Client: The target is the flagellar protein FlhE from Salinicola: MSLALTLCATLGTSEAVAAAAGSWVGALPRQVVVASQRALSSDQVMPPAHLGQASVTRVSWRFDVEGPVQGLEAKLCQAELCVALDTTHGSTRRFAGRDAAQPLRFEFRLRPRSGTRAVISHGQIMVDFARGAPLTGGKKAK

The starting nanobody, numbered sequentially along its chain, is: DVQLVESGGGLVQPGGSLRLSCAASESSLGHYLMAWYRQGPGEQRELVAVIWIRGTTGYADSVKGRFTISRDNAKNMVYLLMSNLRPEDTAVYYCNRGTPTPWGQGTQVTVSS

The predicted pose of the binder on its target:
Amino acid sequence: MSLALTLCATLGTSEAVAAAAGSWVGALPRQVVVASQRALSSDQVMPPAHLGQASVTRVSWRFDVEGPVQGLEAKLCQAELCVALDTTHGSTRRFAGRDAAQPLRFEFRLRPRSGTRAVISHGQIMVDFARGAPLTGGKKAK
Amino acid sequence: DVQLVESGGGLVQPGGSLRLSCAASESSLGHYLMAWYRQGPGEQRELVAVIWIRGTTGYADSVKGRFTISRDNAKNMVYLLMSNLRPEDTAVYYCNRGTPTPWGQGTQVTVSS
């Protein structure tokens, strides 16, 4: 897993204001996932207080699994947007432009044919964000 | 409840070095990522460095190449080695284990200009 904090640099304008970049990290307690036809949500991974206005640039995740991996479906969600996770660690830009001060959660589902339970441990995320710059990306402002 | 206690701050001239320490009241820090944040006067708390459970590290661009996070799980300690300090590094520094609480009192670092 690679953690990258990116300096946003622009060319083409003299004395352009560089976008401020930052990150926050969060962890989740150990969680048991019982086989079910329904997905189960984790607790919210909460940003630190007083993050201010900030827009996501990238989200990175990691978790360990004790038990069947092949039947485990995982998503990373912020409010109504969920991104399917193919691996137990990685990163995604699918949340880019969204409010970085909002919590995230995992959703897990263990298919009944794959086993009876799995244990998710060491759940971790990192949210990279920009502040002090105009927000760009997929969310329409006006 | 776990308590986190930061230490090692102080007054230092620009270009100087300091080593911050973070002690936890419980012996289980090895099960958590650990992070250093800082908060300057009137500013938002910002992530400075992170060390993941398996030892991979990450740094804010403003400190990359100058700061080094490390951990000693046997001693239940996390460290931040700060080199080539600048006035803008002046802040209260906090360690955190990736949860909303706890936060310690922090340790003040002041880099005189």

Consultant: Every structure and binding effect here is computed rather than measured.

Client: What does G58R do in the binder's CDR2?

Consultant: G58 has no contacts to compare, as the starting design has no reliable docking position. Predicted binding is much stronger, and this mutant becomes the parent. The arginine rests against target M126, and its long side chain may supply an anchor that glycine cannot.

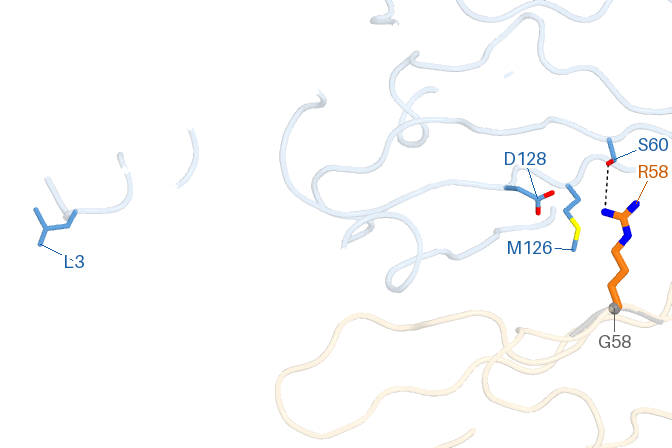
G58R near target S60, M126 and D128, with the old side chain gray, the new one orange and target residues blue. These views use one predicted model apiece and draw its polar contacts as dashes; the text goes by what most predictions agree on, which may be fewer bonds.

Client: And A35G in CDR1?

Consultant: A35 only grazes target V25. Removing its methyl group is expected to hurt badly. G35 makes no lasting contact, and the binder shifts toward target R62 and H122, while its Y37 and L47 lose hold of V25. Alanine may support the original fit.

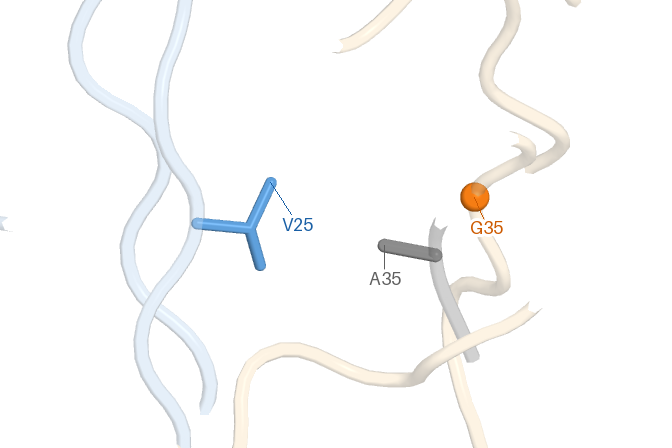
A35G beside target V25.

Client: What about A35G+I53Y+R97L?

Consultant: Besides the A35 contact, I53 in CDR2 sits against target H122 and Q124, and R97 in CDR3 brushes target A27. Predicted binding is far weaker. The binder moves, L97 forms a backbone hydrogen bond to Q124, and neither G35 nor Y53 holds the target. A35G is already costly alone, so the other mutations cannot be judged.

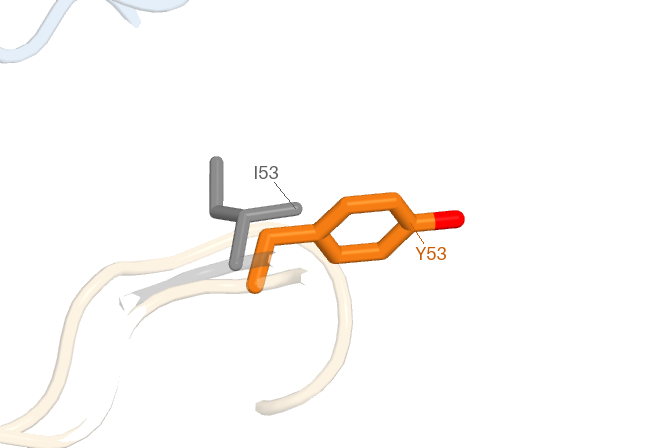
I53Y, with the old binder overlaid on the new pose and no target residue near enough to draw.

Client: How does L33R+I53V+G98F fare?

Consultant: L33 in CDR1 lies against target V25, A27 and Q124, I53 meets H122 and Q124, and G98 in CDR3 pairs backbones with target A27. The combination is expected to hurt greatly, leaving no dependable pose. Charge beside V25 or bulk at the backbone pairing could be responsible.

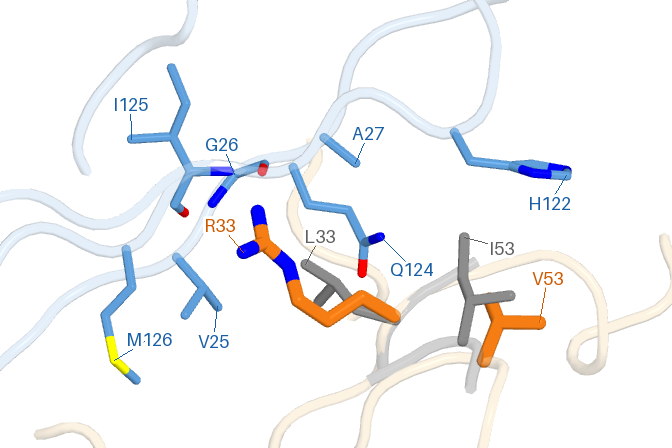
L33R+I53V on the parent's pose, near target V25, A27, H122 and Q124.

Client: What happens with R54K in CDR2?

Consultant: R54 forms a salt bridge with target D64 but also lies near the positive target R62. Predicted binding is about the same, so the parent stays. Lysine keeps the like-charge encounter without the bridge, suggesting that the bridge adds little.

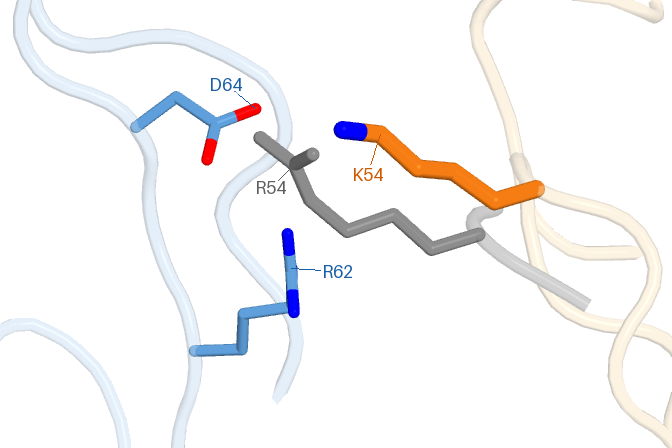
R54K near target R62 and D64.

Client: And L33S?

Consultant: This replaces the leucine covering target V25, A27 and Q124. Predicted binding is much weaker, and the mutant cannot be placed with confidence. Serine is probably too small and polar to cover that patch.

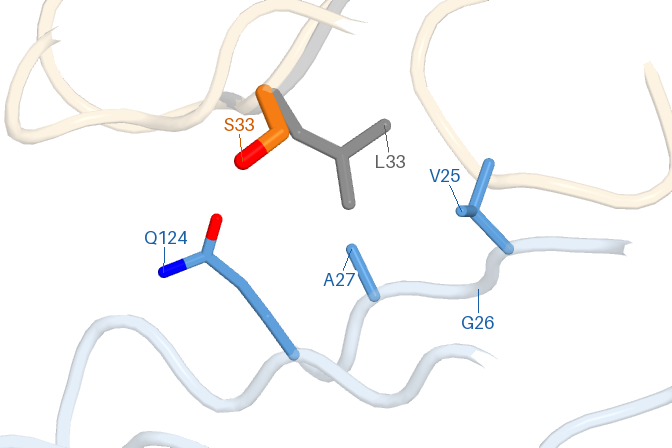
L33S on the parent's pose, near target V25, A27 and Q124.

Client: What does R58H do?

Consultant: Binder R58 leans on target M126. The swap leaves predicted binding essentially unchanged and is not kept. Histidine also meets M126, and binder R45 gains a backbone hydrogen bond to target R131. Contact with the methionine may matter more than a full positive charge.

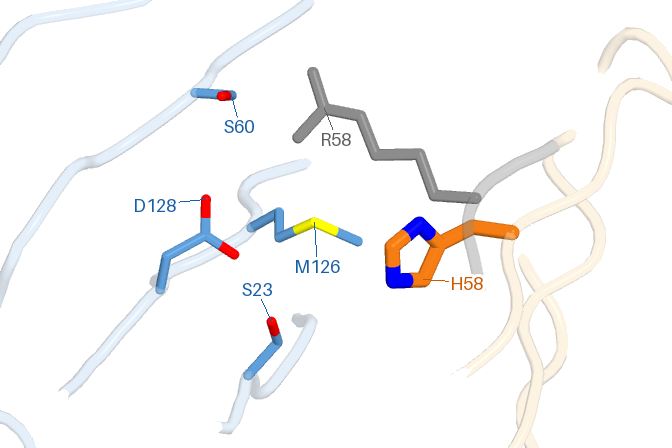
R58H near target S60, M126 and D128.

Client: How about G98M?

Consultant: G98 hydrogen-bonds to target A27, backbone to backbone. Methionine is expected to hurt severely, and no reliable pose remains. Such close pairing may need glycine's small size or flexibility, which would also fit the mutant containing G98F.

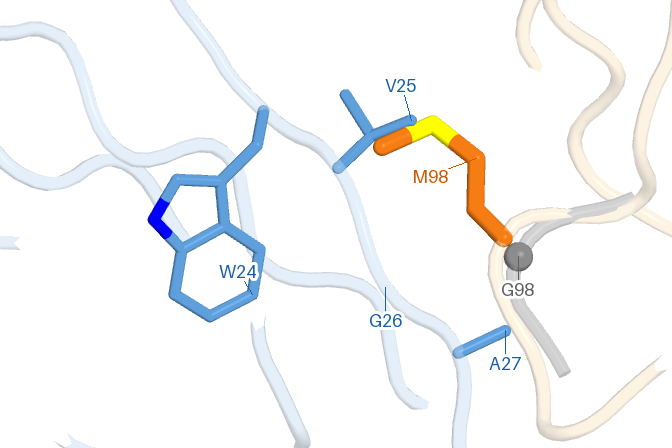
G98M on the parent's pose, near target V25, G26 and A27.

Client: What about L33V+V50D+R58F?

Consultant: L33 and CDR2's V50 both touch target V25, while binder R58 touches M126. Predicted binding is far weaker, with no settled placement. Burying aspartate against valine is a plausible cause, but these mutations cannot be separated.

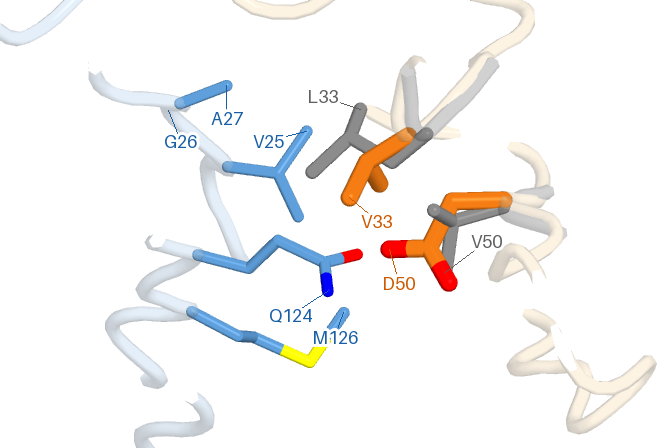
L33V+V50D on the parent's pose, near target V25, Q124 and M126.

Client: And L33Y+R58K+R97S?

Consultant: L33 covers the target's V25 patch, binder R58 meets M126, and R97 skims A27. Together the mutations are expected to hurt a great deal, and docking becomes uncertain. Losing leucine is a suspect, given L33S, though the other changes may contribute.

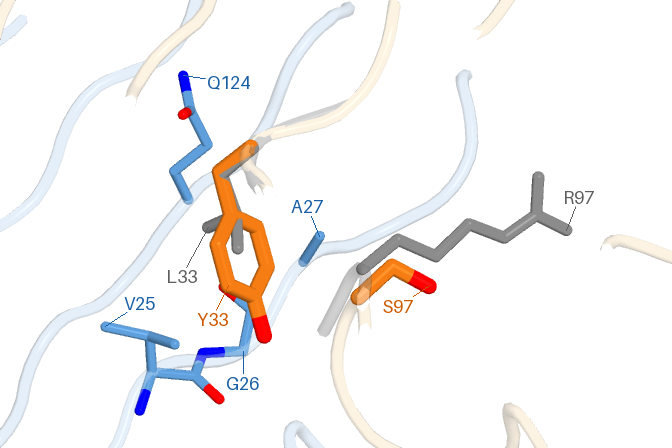
L33Y+R97S on the parent's pose, near target V25, A27 and Q124.

Client: What does L33F do?

Consultant: It puts a ring where leucine touches target V25, A27 and Q124. Predicted binding is much weaker. F33 reaches target V25, R62, Q124 and M126, with a backbone hydrogen bond to Q124, but the binder shifts and its Y37, W52 and I53 lose contacts. The ring seemingly fits at its neighbors' expense.

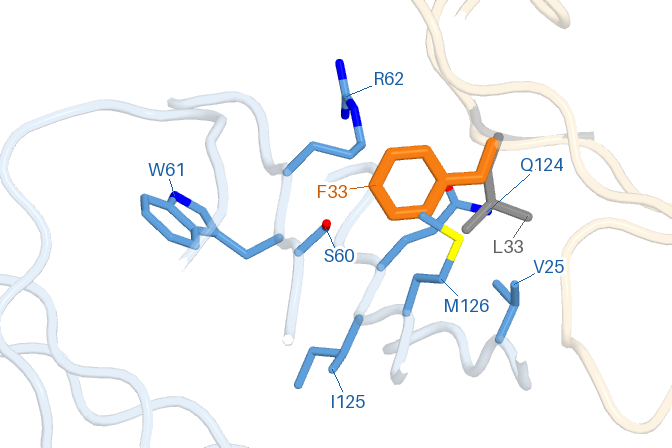
L33F near target V25, R62, Q124 and M126, with the old binder overlaid on the new pose.

Client: What about T99N in CDR3?

Consultant: T99 makes only glancing contact with target A27. The mutation is expected to help greatly, giving a new parent. In a shifted pose, N99 pairs backbones with target V25 and A27 and hydrogen-bonds to the backbone of target M46. Binder H31 and Y32 gain contacts while Y37, L47 and W52 lose some. A35G causes similar exchanges, so the bonds at N99 are the likelier source of the gain.

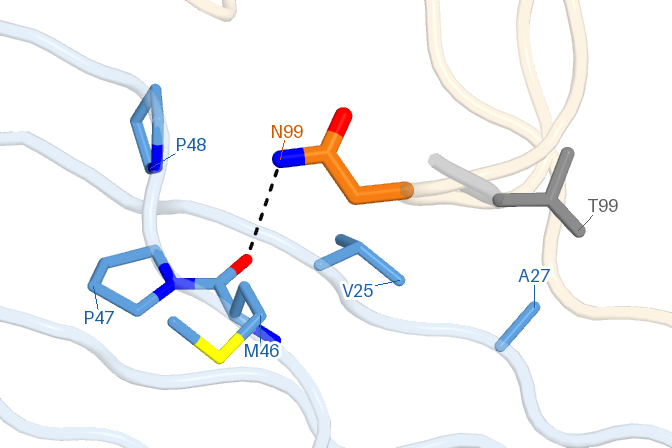
T99N near target V25, A27, M46 and P47.

Client: And V50F?

Consultant: In this parent, V50 rests on target M126. With phenylalanine, predicted binding is far weaker. F50 still touches M126, so the contacts do not explain the drop; crowding is one possibility.

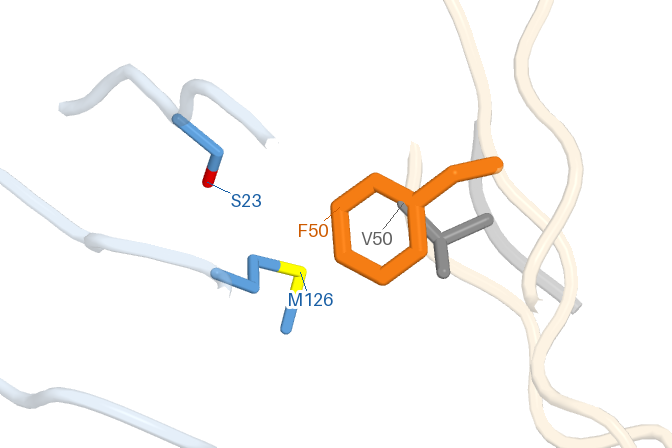
V50F near target S23 and M126.

Client: How does H31E+I53T+R54S fare?

Consultant: H31 in CDR1 touches target H122 and makes a backbone hydrogen bond to target R62. I53 now lies against R62, and R54 has no stable partner. Predicted binding is stronger, and this becomes the parent. E31 hydrogen-bonds to H122, T53 hydrogen-bonds to target Q124, and S54 nestles against R62. Binder Q44 and L47 gain contacts, while Y32 and L33 lose some. Better polar pairing and less positive charge near R62 may both help, but no mutation earns individual credit.

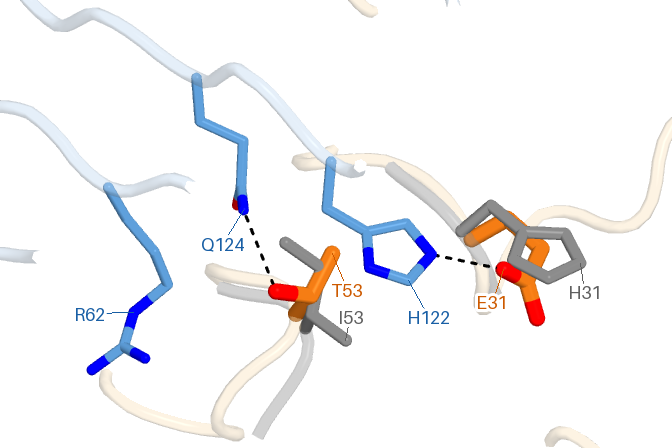
H31E+I53T near target R62, H122 and Q124, with the old binder overlaid on the new pose.

Client: What happens with L33M?

Consultant: L33 now touches target V25 and Q124. Methionine is expected to hurt, so the parent stays. M33 adds contact with target M126 and a backbone hydrogen bond to Q124, but the binder shifts, pulling its Q44 off target R131 and its L47 off W24 and V25. Leucine's branched shape probably seats the binder better.

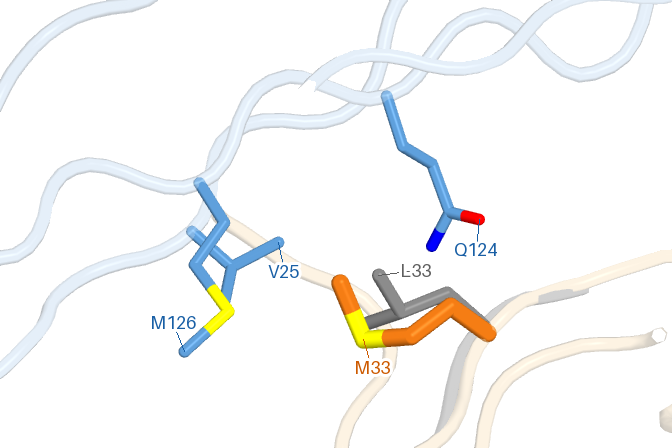
L33M near target V25, Q124 and M126, with the old binder overlaid on the new pose.

Client: Which design comes out best?

Consultant: The one carrying H31E+I53T+R54S+G58R+T99N, with a confidently modelled interface and far stronger predicted binding than the start: DVQLVESGGGLVQPGGSLRLSCAASESSLGEYLMAWYRQGPGEQRELVAVIWTSGTTRYADSVKGRFTISRDNAKNMVYLLMSNLRPEDTAVYYCNRGNPTPWGQGTQVTVSS

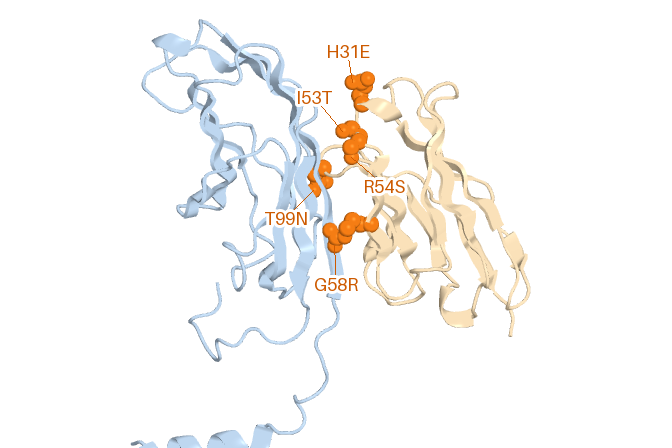
The final complex, with the target pale blue, the binder pale orange and side chains that differ from the start as orange spheres.

Client: What does this target want from a binder?

Consultant: The predictions favor closely fitted hydrophobic side chains over the target's strands. Binder L33, L47 and V50 cover target V25, V50 also meets M126, and binder W52 spans S60 to R62, Q124 and M126. Binder position 58 favors a side chain that reaches M126, either arginine or, in an earlier parent, histidine. The final arginine also forms a salt bridge with target D128, despite lying near the target's own R58.

Around that core, the predictions favor polar partners. Binder N99 bonds to the backbone of target M46 and P47, Y37 to that of V25, and Q44 to R131 and the H50 backbone. Binder E31, T53 and S54, supported only as a group, meet target H122, Q124 and R62 respectively.

In the binder, the predictions argue against replacing L33, even with another hydrophobic residue, and against glycine at 35, phenylalanine at 50 or bulk at 98. Extra local contacts are not expected to pay when they unseat the rest of the interface.